Biochemist: The target is Protein F-93, with this sequence: MKSTPFFYPEAIVLAYLYDNEGIATYDLYKKVNAEFPMSTATFYDAKKFLIQEGFVKERQERGEKRLYLTEKGKLFAISLKTAIETYKQIKKR

The starting design is a 77-residue minibinder: NEEEVEFSEKEKKFYKKMIEVALELLEELVKEVKDVETAESRLAQILRSALAVGLLSPEEVKKIEEKFKKVIEKYVQ

Computed backbone of the complex, before any changes:
């Protein structure tokens, strides 16, 4: 029996940032979109929500806007990353 | 010392829903894939995080662990 999980775009984005702090924003979009397709509008709305709610910080570094987790973001990201990794493992077998 | 990480009710609801999804997926990992080691490690991570955030009490964590042990016993042996 196989269930289809419900993942909000902001949960996916937050989870993918967990092991990628300091990544340029567009590079994070490419990583996310490769496995969970979403429009740029959807991705950037999710990023905006995460920054507004205090999960993510954006800094201008080395000519790029780069994303980092706040302490709150780290606490949420661990569980979300785990859920997504488990889903991917089940899908691959 | 008065400002720790705090979560709004909306944030708690969001996180709780994602925990529920994660737990269902971990049960499926045990039932379908039989990867008990990974499932137990990931369960520990989720429960530790939920406890730290204040979403689950130690008693709720214990109940989840007992339920998960039964899932393992039923489907892996």
């Amino acid at each position: 029996m196989k269930s289809t999980p419900f993942f909000y775009p902001e949960a996916i984005v937050l989870a993918y940032l967990y092991d990628n702090e300091g990544i340029a924003t567009y590079d994070l979009y490419k990583k996310v979109n490769a496995e969970f397709p979403m429009s740029t509008a959807t991705f950037y709305d999710a990023k905006k929500f995460l920054i507004q709610e205090g999960f993510v910080k954006e800094r201008q570094e080395r000519g790029e806007k780069r994303l980092y987790l706040t302490e709150k973001g780290k606490l949420f990201a661990i569980s979300l990353k785990t859920a997504i990794e488990t889903y991917k493992q089940i899908k691959k077998r | 010392n008065e400002e720790e990480v705090e979560f709004s009710e909306k944030e708690k609801k969001f996180y709780k829903k994602m925990i529920e999804v994660a737990l269902e997926l971990l049960e499926e990992l045990v039932k379908e894939v039989k990867d008990v080691e990974t499932a137990e490690s990931r369960l520990a991570q989720i429960l530790r995080s939920a406890l730290a955030v204040g979403l689950l009490s130690p008693e709720e964590v214990k109940k989840i662990e007992e339920k998960f042990k039964k899932v393992i016993e039923k489907y892996v042996q």

How does it sit?

Structural biologist: Its opening loop lies against target Lys72 and Leu75. Its first helix runs from target Tyr8 and Phe76 along to Ile90, and its second covers target Ile78, Ser79 and Thr82. Every structure and outcome here is a computer prediction, with nothing measured at the bench. Each mutant is compared with the parent sequence, the best design up to that point.

Biochemist: Does changing binder Gln45 to Ile make a stronger or weaker candidate?

Structural biologist: Stronger, by prediction, so it becomes the parent sequence. In the second helix, Gln45 touches target Ile78 and hydrogen-bonds to target Thr82; Ile only grazes them. Binder Ser49 gains a hydrogen bond to target Ser79, so the helix may settle differently, though the contacts leave the gain partly unexplained.

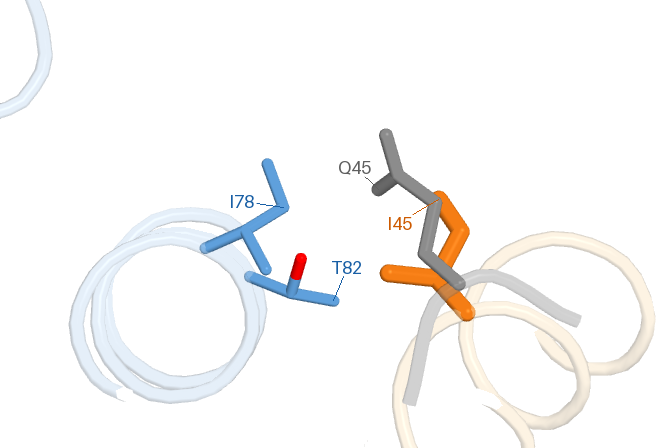
Gln45 to Ile beside target Ile78 and Thr82, with the old side chain gray, the new orange and the target blue. Only one of the repeated predictions is pictured each time, with dashes for its possible hydrogen bonds; the text follows the consensus of the predictions, so the two can differ.

Biochemist: Do Val5 to Phe, Glu11 to Ala and Met18 to Gln together enhance affinity?

Structural biologist: Yes, predicted affinity rises greatly, and all three carry forward. Phe5 extends the loop's reach to target Glu71. Ala11 gives up a salt bridge to target Lys72 but removes a negative charge beside target Glu53. Gln18, in the first helix, keeps methionine's contacts and adds hydrogen bonds to the backbone of target Phe6 and Tyr8. Any of these could contribute.

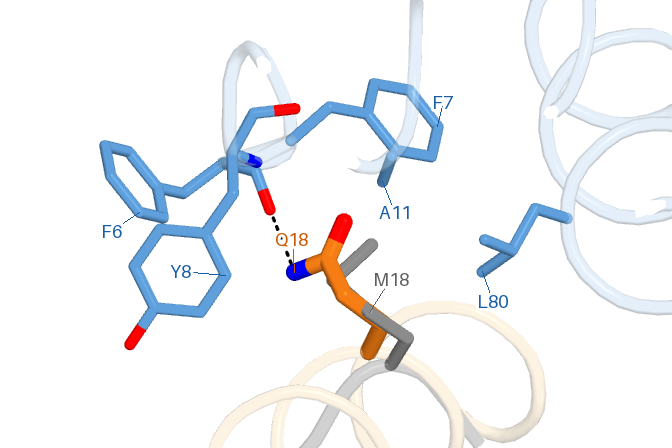
Met18 to Gln among target Phe6, Phe7, Tyr8, Ala11 and Leu80.

Biochemist: How does Glu6 to Lys alter the interaction?

Structural biologist: The prediction is essentially unaltered, so the parent sequence stays. This loop residue bonds to target Lys72 through its backbone, which either amino acid can supply.

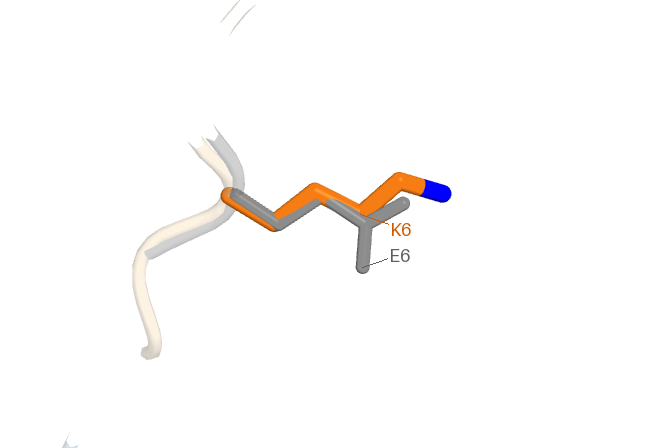
Glu6 to Lys, with no target residue close enough to draw.

Biochemist: Is there an affinity gain from Leu29 to Phe, Asp35 to Ser and Ile46 to His?

Structural biologist: No, predicted affinity is about unchanged, and none is kept. Phe29 covers target Thr86, Gln89 and Ile90 as leucine does. Ser35 loses a hydrogen bond to target Gln89, while His46 hydrogen-bonds to target Ser79. Gains and losses may cancel.

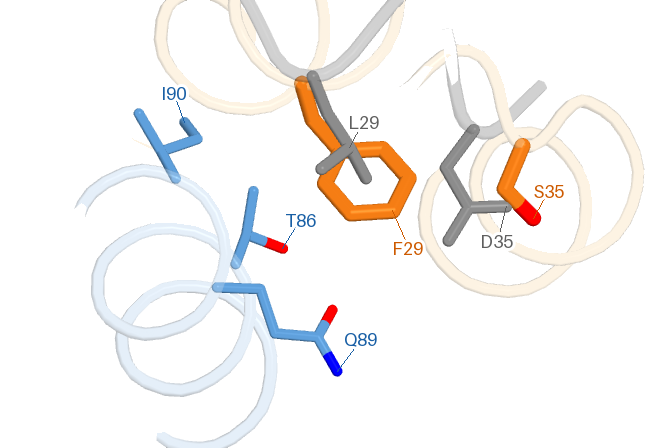
Leu29 to Phe and Asp35 to Ser near target Thr86, Gln89 and Ile90.

Biochemist: Do Phe5 to Ile and Arg42 to Lys strengthen or weaken the complex?

Structural biologist: They weaken the modelled complex greatly and are dropped. Ile5 no longer reaches target Glu71. Lys42, in the second helix, forms a salt bridge with target Glu85 but loses arginine's hydrogen bonds to target Thr86 and Gln89. Arginine's branched tip can serve several partners, which may matter here, though either edit could be responsible.

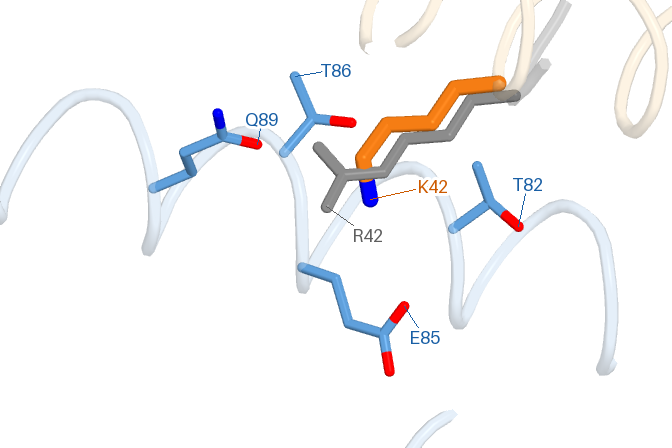
Arg42 to Lys beside target Thr82, Glu85, Thr86 and Gln89.

Biochemist: What sort of candidate results from Phe14 to Met with Ser41 to Lys?

Structural biologist: A stronger one in the prediction, and both edits join the parent sequence. Met14, in the first helix, keeps the ring's contacts with target Tyr8, Glu10, Phe49 and Phe76 but leaves target Ala11 and Phe55. Binder Lys10 gains a salt bridge to target Glu10, and binder Tyr15 a hydrogen bond to target Ser79. A flexible chain may let these neighbours settle. Position 41 has no lasting target contact either way, but an indirect effect remains possible.

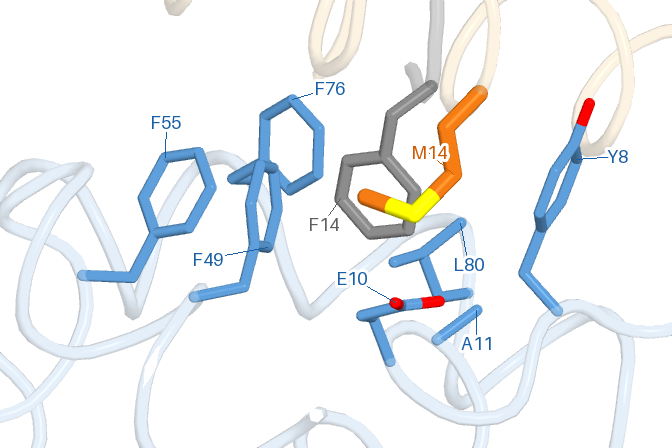
Phe14 to Met among target Tyr8, Glu10, Ala11, Phe49, Phe55, Phe76 and Leu80.

Biochemist: Is affinity enhanced by Glu32 to Pro and Ile46 to Val?

Structural biologist: No, it is predicted to diminish, so neither stays. Pro32 touches target Arg93 more than glutamate does, but proline can strain a helix. The shorter Val46 keeps target Thr82 and loses target Ser79, as does binder Ser49 lose its hydrogen bond there.

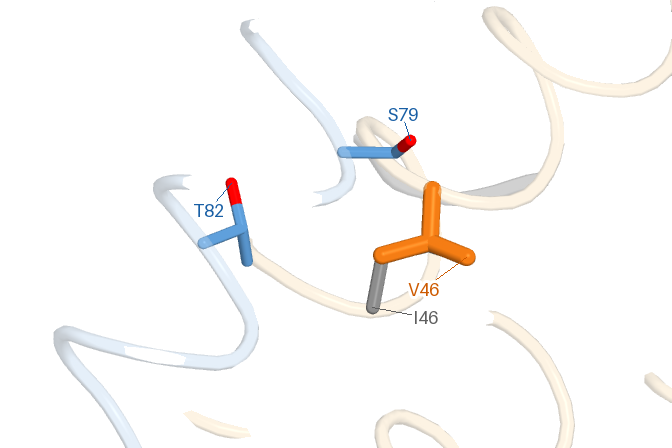
Ile46 to Val beside target Ser79 and Thr82.

Biochemist: What does binder Phe7 to Tyr do to the interaction?

Structural biologist: It leaves the predicted interaction much as it is, and Phe stays. Both rings rest against target Phe55, Lys72 and Phe76; the hydroxyl finds no new partner.

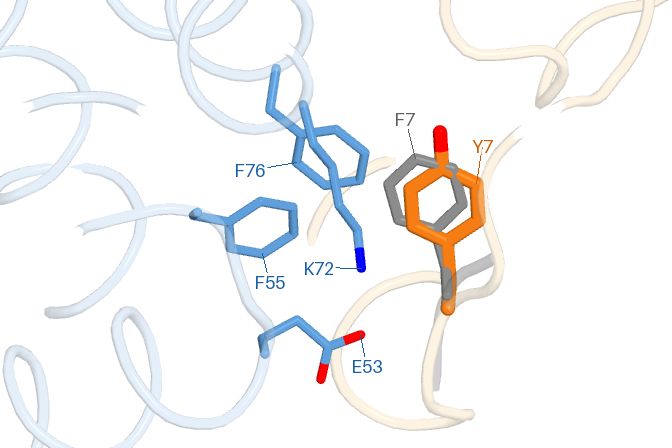
Binder Phe7 to Tyr among target Glu53, Phe55, Lys72 and Phe76.

Biochemist: Are Val21 to Ile and Ile45 to Leu a gain-of-affinity pair?

Structural biologist: No, computed affinity hardly moves, and the parent sequence stands. Ile21 adds target Phe6 to valine's contact with target Phe7. Leu45 meets target Ile78, as Ile45 does in the current parent sequence. Both sites seem to tolerate similar hydrophobic side chains.

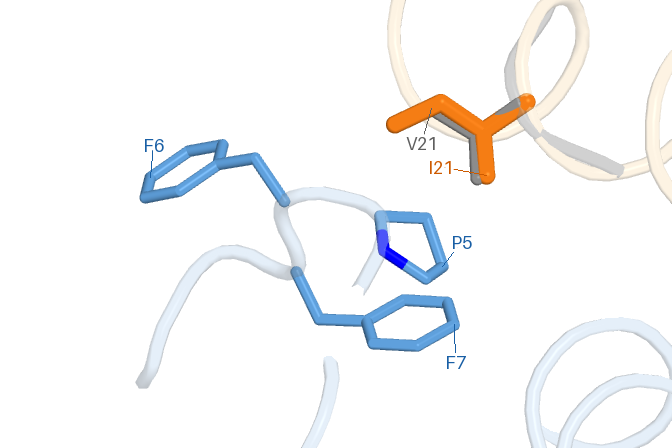
Val21 to Ile near target Pro5, Phe6 and Phe7.

Biochemist: Which way do Lys10 to Ile, Met14 to Val and Arg42 to Ser move the complex?

Structural biologist: They are predicted to weaken it and are discarded. Ile10 cannot keep the salt bridge to target Glu10. Val14 retains only target Tyr8, and Ser42 loses the hydrogen bonds to target Thr86 and Gln89. Each edit shortens a side chain, so lost reach is a plausible cause.

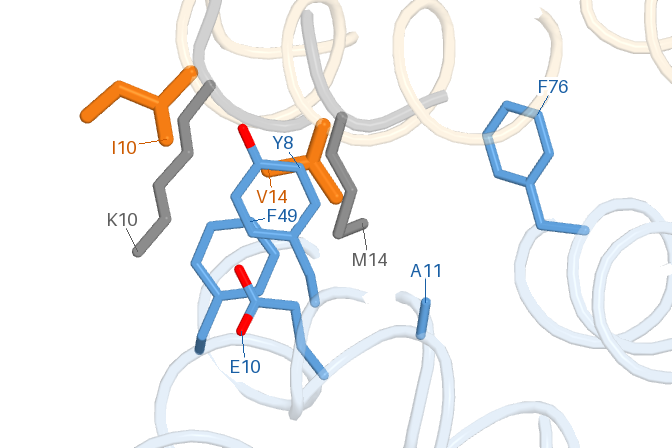
Met14 to Val and Lys10 to Ile near target Tyr8, Glu10, Ala11, Phe49 and Phe76.

Biochemist: Stronger or weaker with Met14 to Ile, Lys17 to Leu and Glu32 to Trp?

Structural biologist: Neither; it looks equivalent in the prediction and is not adopted. Ile14 holds methionine's partners except target Phe76, which binder Ala11 now touches, perhaps compensating. Leu17 lies against target Tyr8 as lysine does, and Trp32 finds no stable contact.

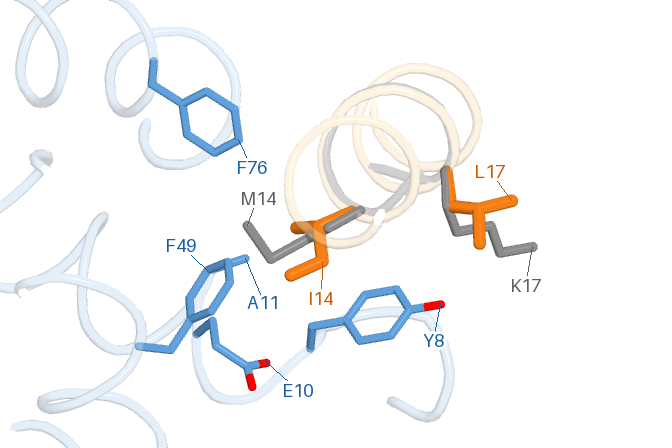
Met14 to Ile and Lys17 to Leu near target Tyr8, Glu10, Ala11, Phe49 and Phe76.

Biochemist: Does Leu25 to Trp with Glu32 to Tyr show enhanced affinity?

Structural biologist: No, predicted affinity falls sharply, and both are rejected. Trp25, in the first helix, has leucine's partners, target Pro5, Thr86, Tyr87 and Ile90, while position 32 still only brushes target Arg93. Binder Lys10 loses its salt bridge and binder Glu28 leaves target Ile90. The bulky ring may displace the helix, but the contacts hardly explain so large a drop.

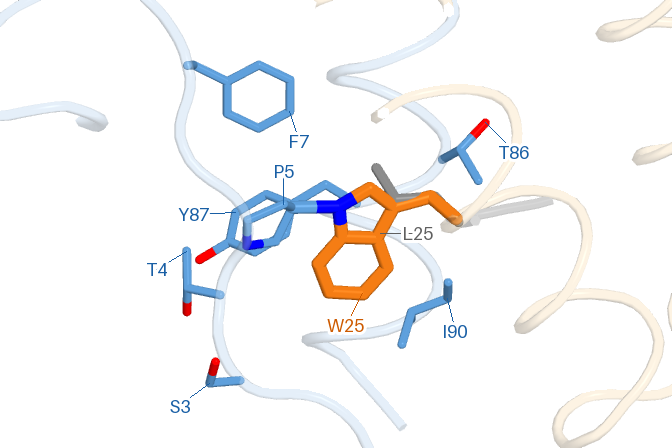
Leu25 to Trp among target Ser3, Thr4, Pro5, Phe7, Thr86, Tyr87 and Ile90.

Biochemist: How is the interaction affected by Glu3 to Arg and Ala52 to Ile?

Structural biologist: It is computed to be about the same, so neither is kept. Arg3 turns a like-charge encounter with target Glu71 into a salt bridge, and Ile52 meets target Leu75 more fully. Both look favorable, but a salt bridge from a probably mobile terminus may be worth little.

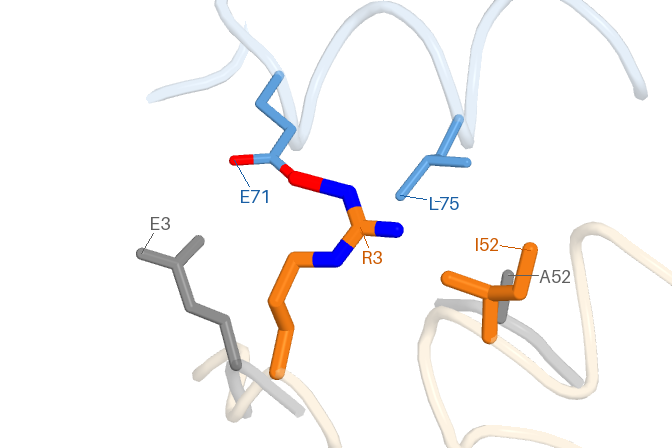
Glu3 to Arg and Ala52 to Ile near target Glu71 and Leu75.

Biochemist: Do Phe5 to Met, Ala22 to Val and Arg42 to Lys bring an affinity gain?

Structural biologist: No, they reduce predicted affinity and are left behind. Met5 keeps target Leu75 but loses target Glu71 and Lys72. Val22 touches target Ala83 as alanine does, and Lys42 retains only target Thr82. Positions 5 and 42 again change together, so their effects cannot be separated.

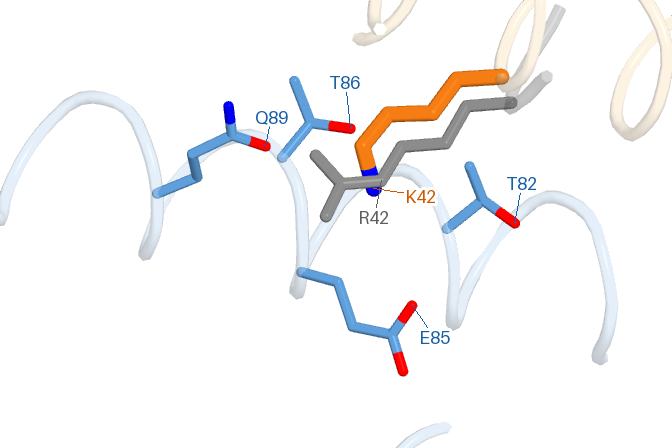
Arg42 to Lys near target Thr82, Glu85, Thr86 and Gln89.

Biochemist: Do Gln18 to Leu and Leu26 to Ser strengthen or weaken the complex?

Structural biologist: They weaken it greatly in the prediction, so the parent sequence holds. Leu18 touches target Ser79 and Leu80, but lacks the amide that bonds to the backbone of target Phe6 and Tyr8. Ser26 largely withdraws from target Thr86. Leaving those backbone groups unpaired is a likely cost, though the edits are not tested apart.

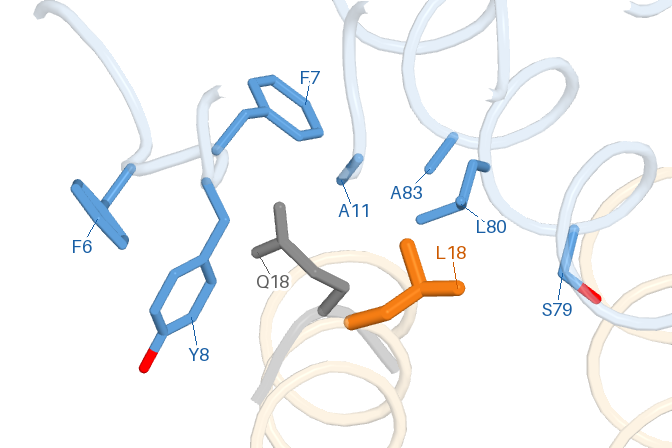
Gln18 to Leu among target Phe6, Phe7, Tyr8, Ala11, Ser79, Leu80 and Ala83.

Biochemist: Is Ser8 to Ile with Asp35 to Trp a stronger candidate?

Structural biologist: Weaker, the prediction suggests, and it is set aside. Ser8 bonds to target Glu53 through both backbone and side chain; Ile8 makes neither bond. Trp35 replaces a hydrogen bond to target Gln89 with simple contact. Hydrophobic groups seem poor substitutes at these polar loop sites.

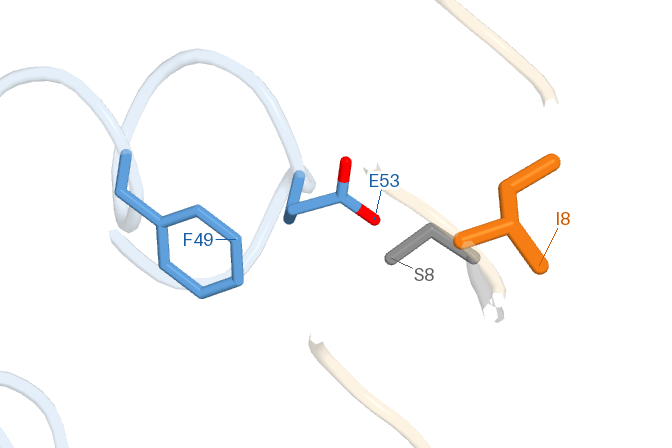
Ser8 to Ile near target Phe49 and Glu53.

Biochemist: Is affinity enhanced with Met14 to Asn and Leu25 to Ile?

Structural biologist: No, modelled affinity is diminished, and neither carries forward. Asn14 hydrogen-bonds to target Glu10 but leaves target Phe49 and Phe76, and binder Lys10 loses its salt bridge. Ile25 trades target Ile90 for target Phe7. A short polar group probably suits the aromatic patch poorly, though Ile25 may share the blame.

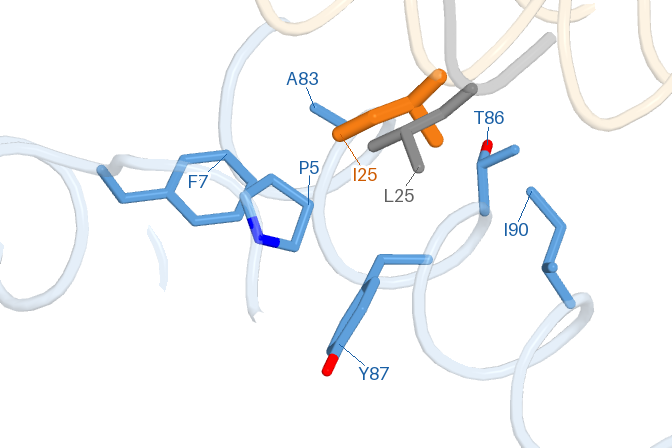
Leu25 to Ile among target Pro5, Phe7, Ala83, Thr86, Tyr87 and Ile90.

Biochemist: How do binder Phe7 to Leu, Ala11 to Leu and Leu25 to Met alter the interaction?

Structural biologist: The predicted interaction is diminished, so all are dropped. Leu7 loses target Phe55 and Lys72, Leu11 reaches target Phe49 and Phe76, and Met25 spreads to target Met1, Phe7 and Ala83. Binder Glu6 and Ser8 lose their backbone bonds to the target, so a loosened loop may outweigh the added contact.

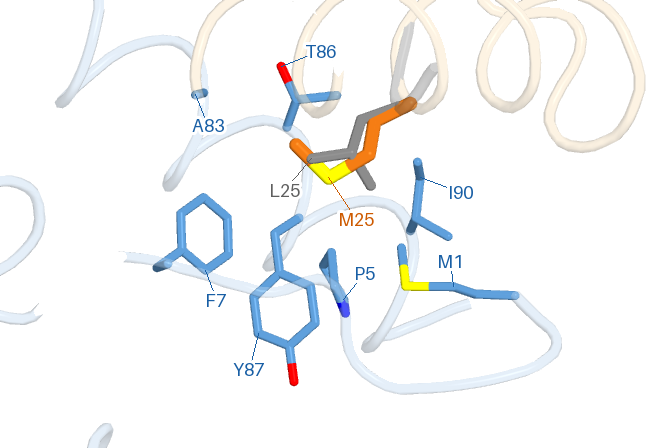
Leu25 to Met among target Met1, Pro5, Phe7, Ala83, Thr86, Tyr87 and Ile90.

Biochemist: Is Glu6 to Asp a gain-of-affinity edit?

Structural biologist: No, expected affinity is about unchanged, and Glu stays. As with lysine, the backbone bond to target Lys72 survives, suggesting that this side chain matters little.

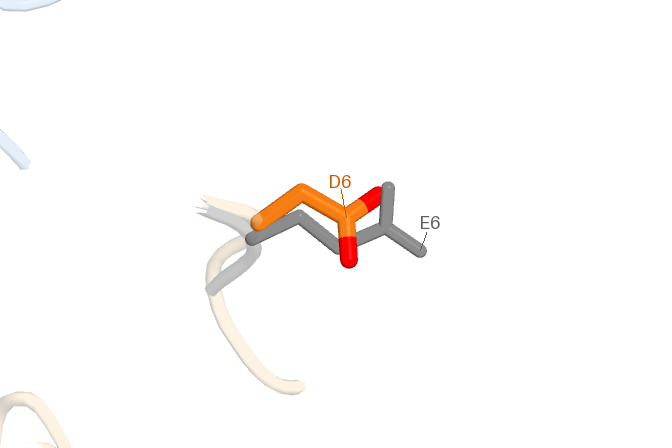
Glu6 to Asp, with no target residue near enough to draw.

Biochemist: Which design comes out best overall?

Structural biologist: The one combining Val5 to Phe, Glu11 to Ala, Phe14 to Met, Met18 to Gln, Ser41 to Lys and Gln45 to Ile. It is predicted to bind far better than the start, with a confidently modelled interface. Its sequence is: NEEEFEFSEKAKKMYKKQIEVALELLEELVKEVKDVETAEKRLAIILRSALAVGLLSPEEVKKIEEKFKKVIEKYVQ

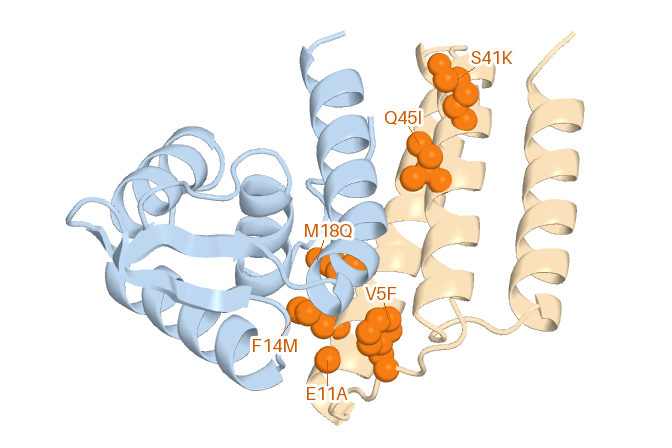
The final complex, with the target pale blue, the binder pale orange and side chains that differ from the start as orange spheres.

Biochemist: What does this target want from a binder?

Structural biologist: In the binder's opening loop, the predictions favor aromatic rings at 5 and 7 around target Lys72, and Ser8 bonding to target Glu53. In the first helix, they favor Lys10 opposite target Glu10, a small uncharged residue at 11, Met or perhaps Ile at 14, Gln18 for the target's backbone, and Leu25 between target Pro5 and Ile90. In the second, they favor Arg42 for target Thr86 and Gln89, Ile or Leu at 45, and a side chain at 46 that reaches target Ser79.

They disfavor great bulk at 25, short side chains at 14, and trading the hydrogen bonds at 8, 18 or 42 for other contacts. Most of these preferences are inferred from combined edits, so the pattern is firmer than any single assignment.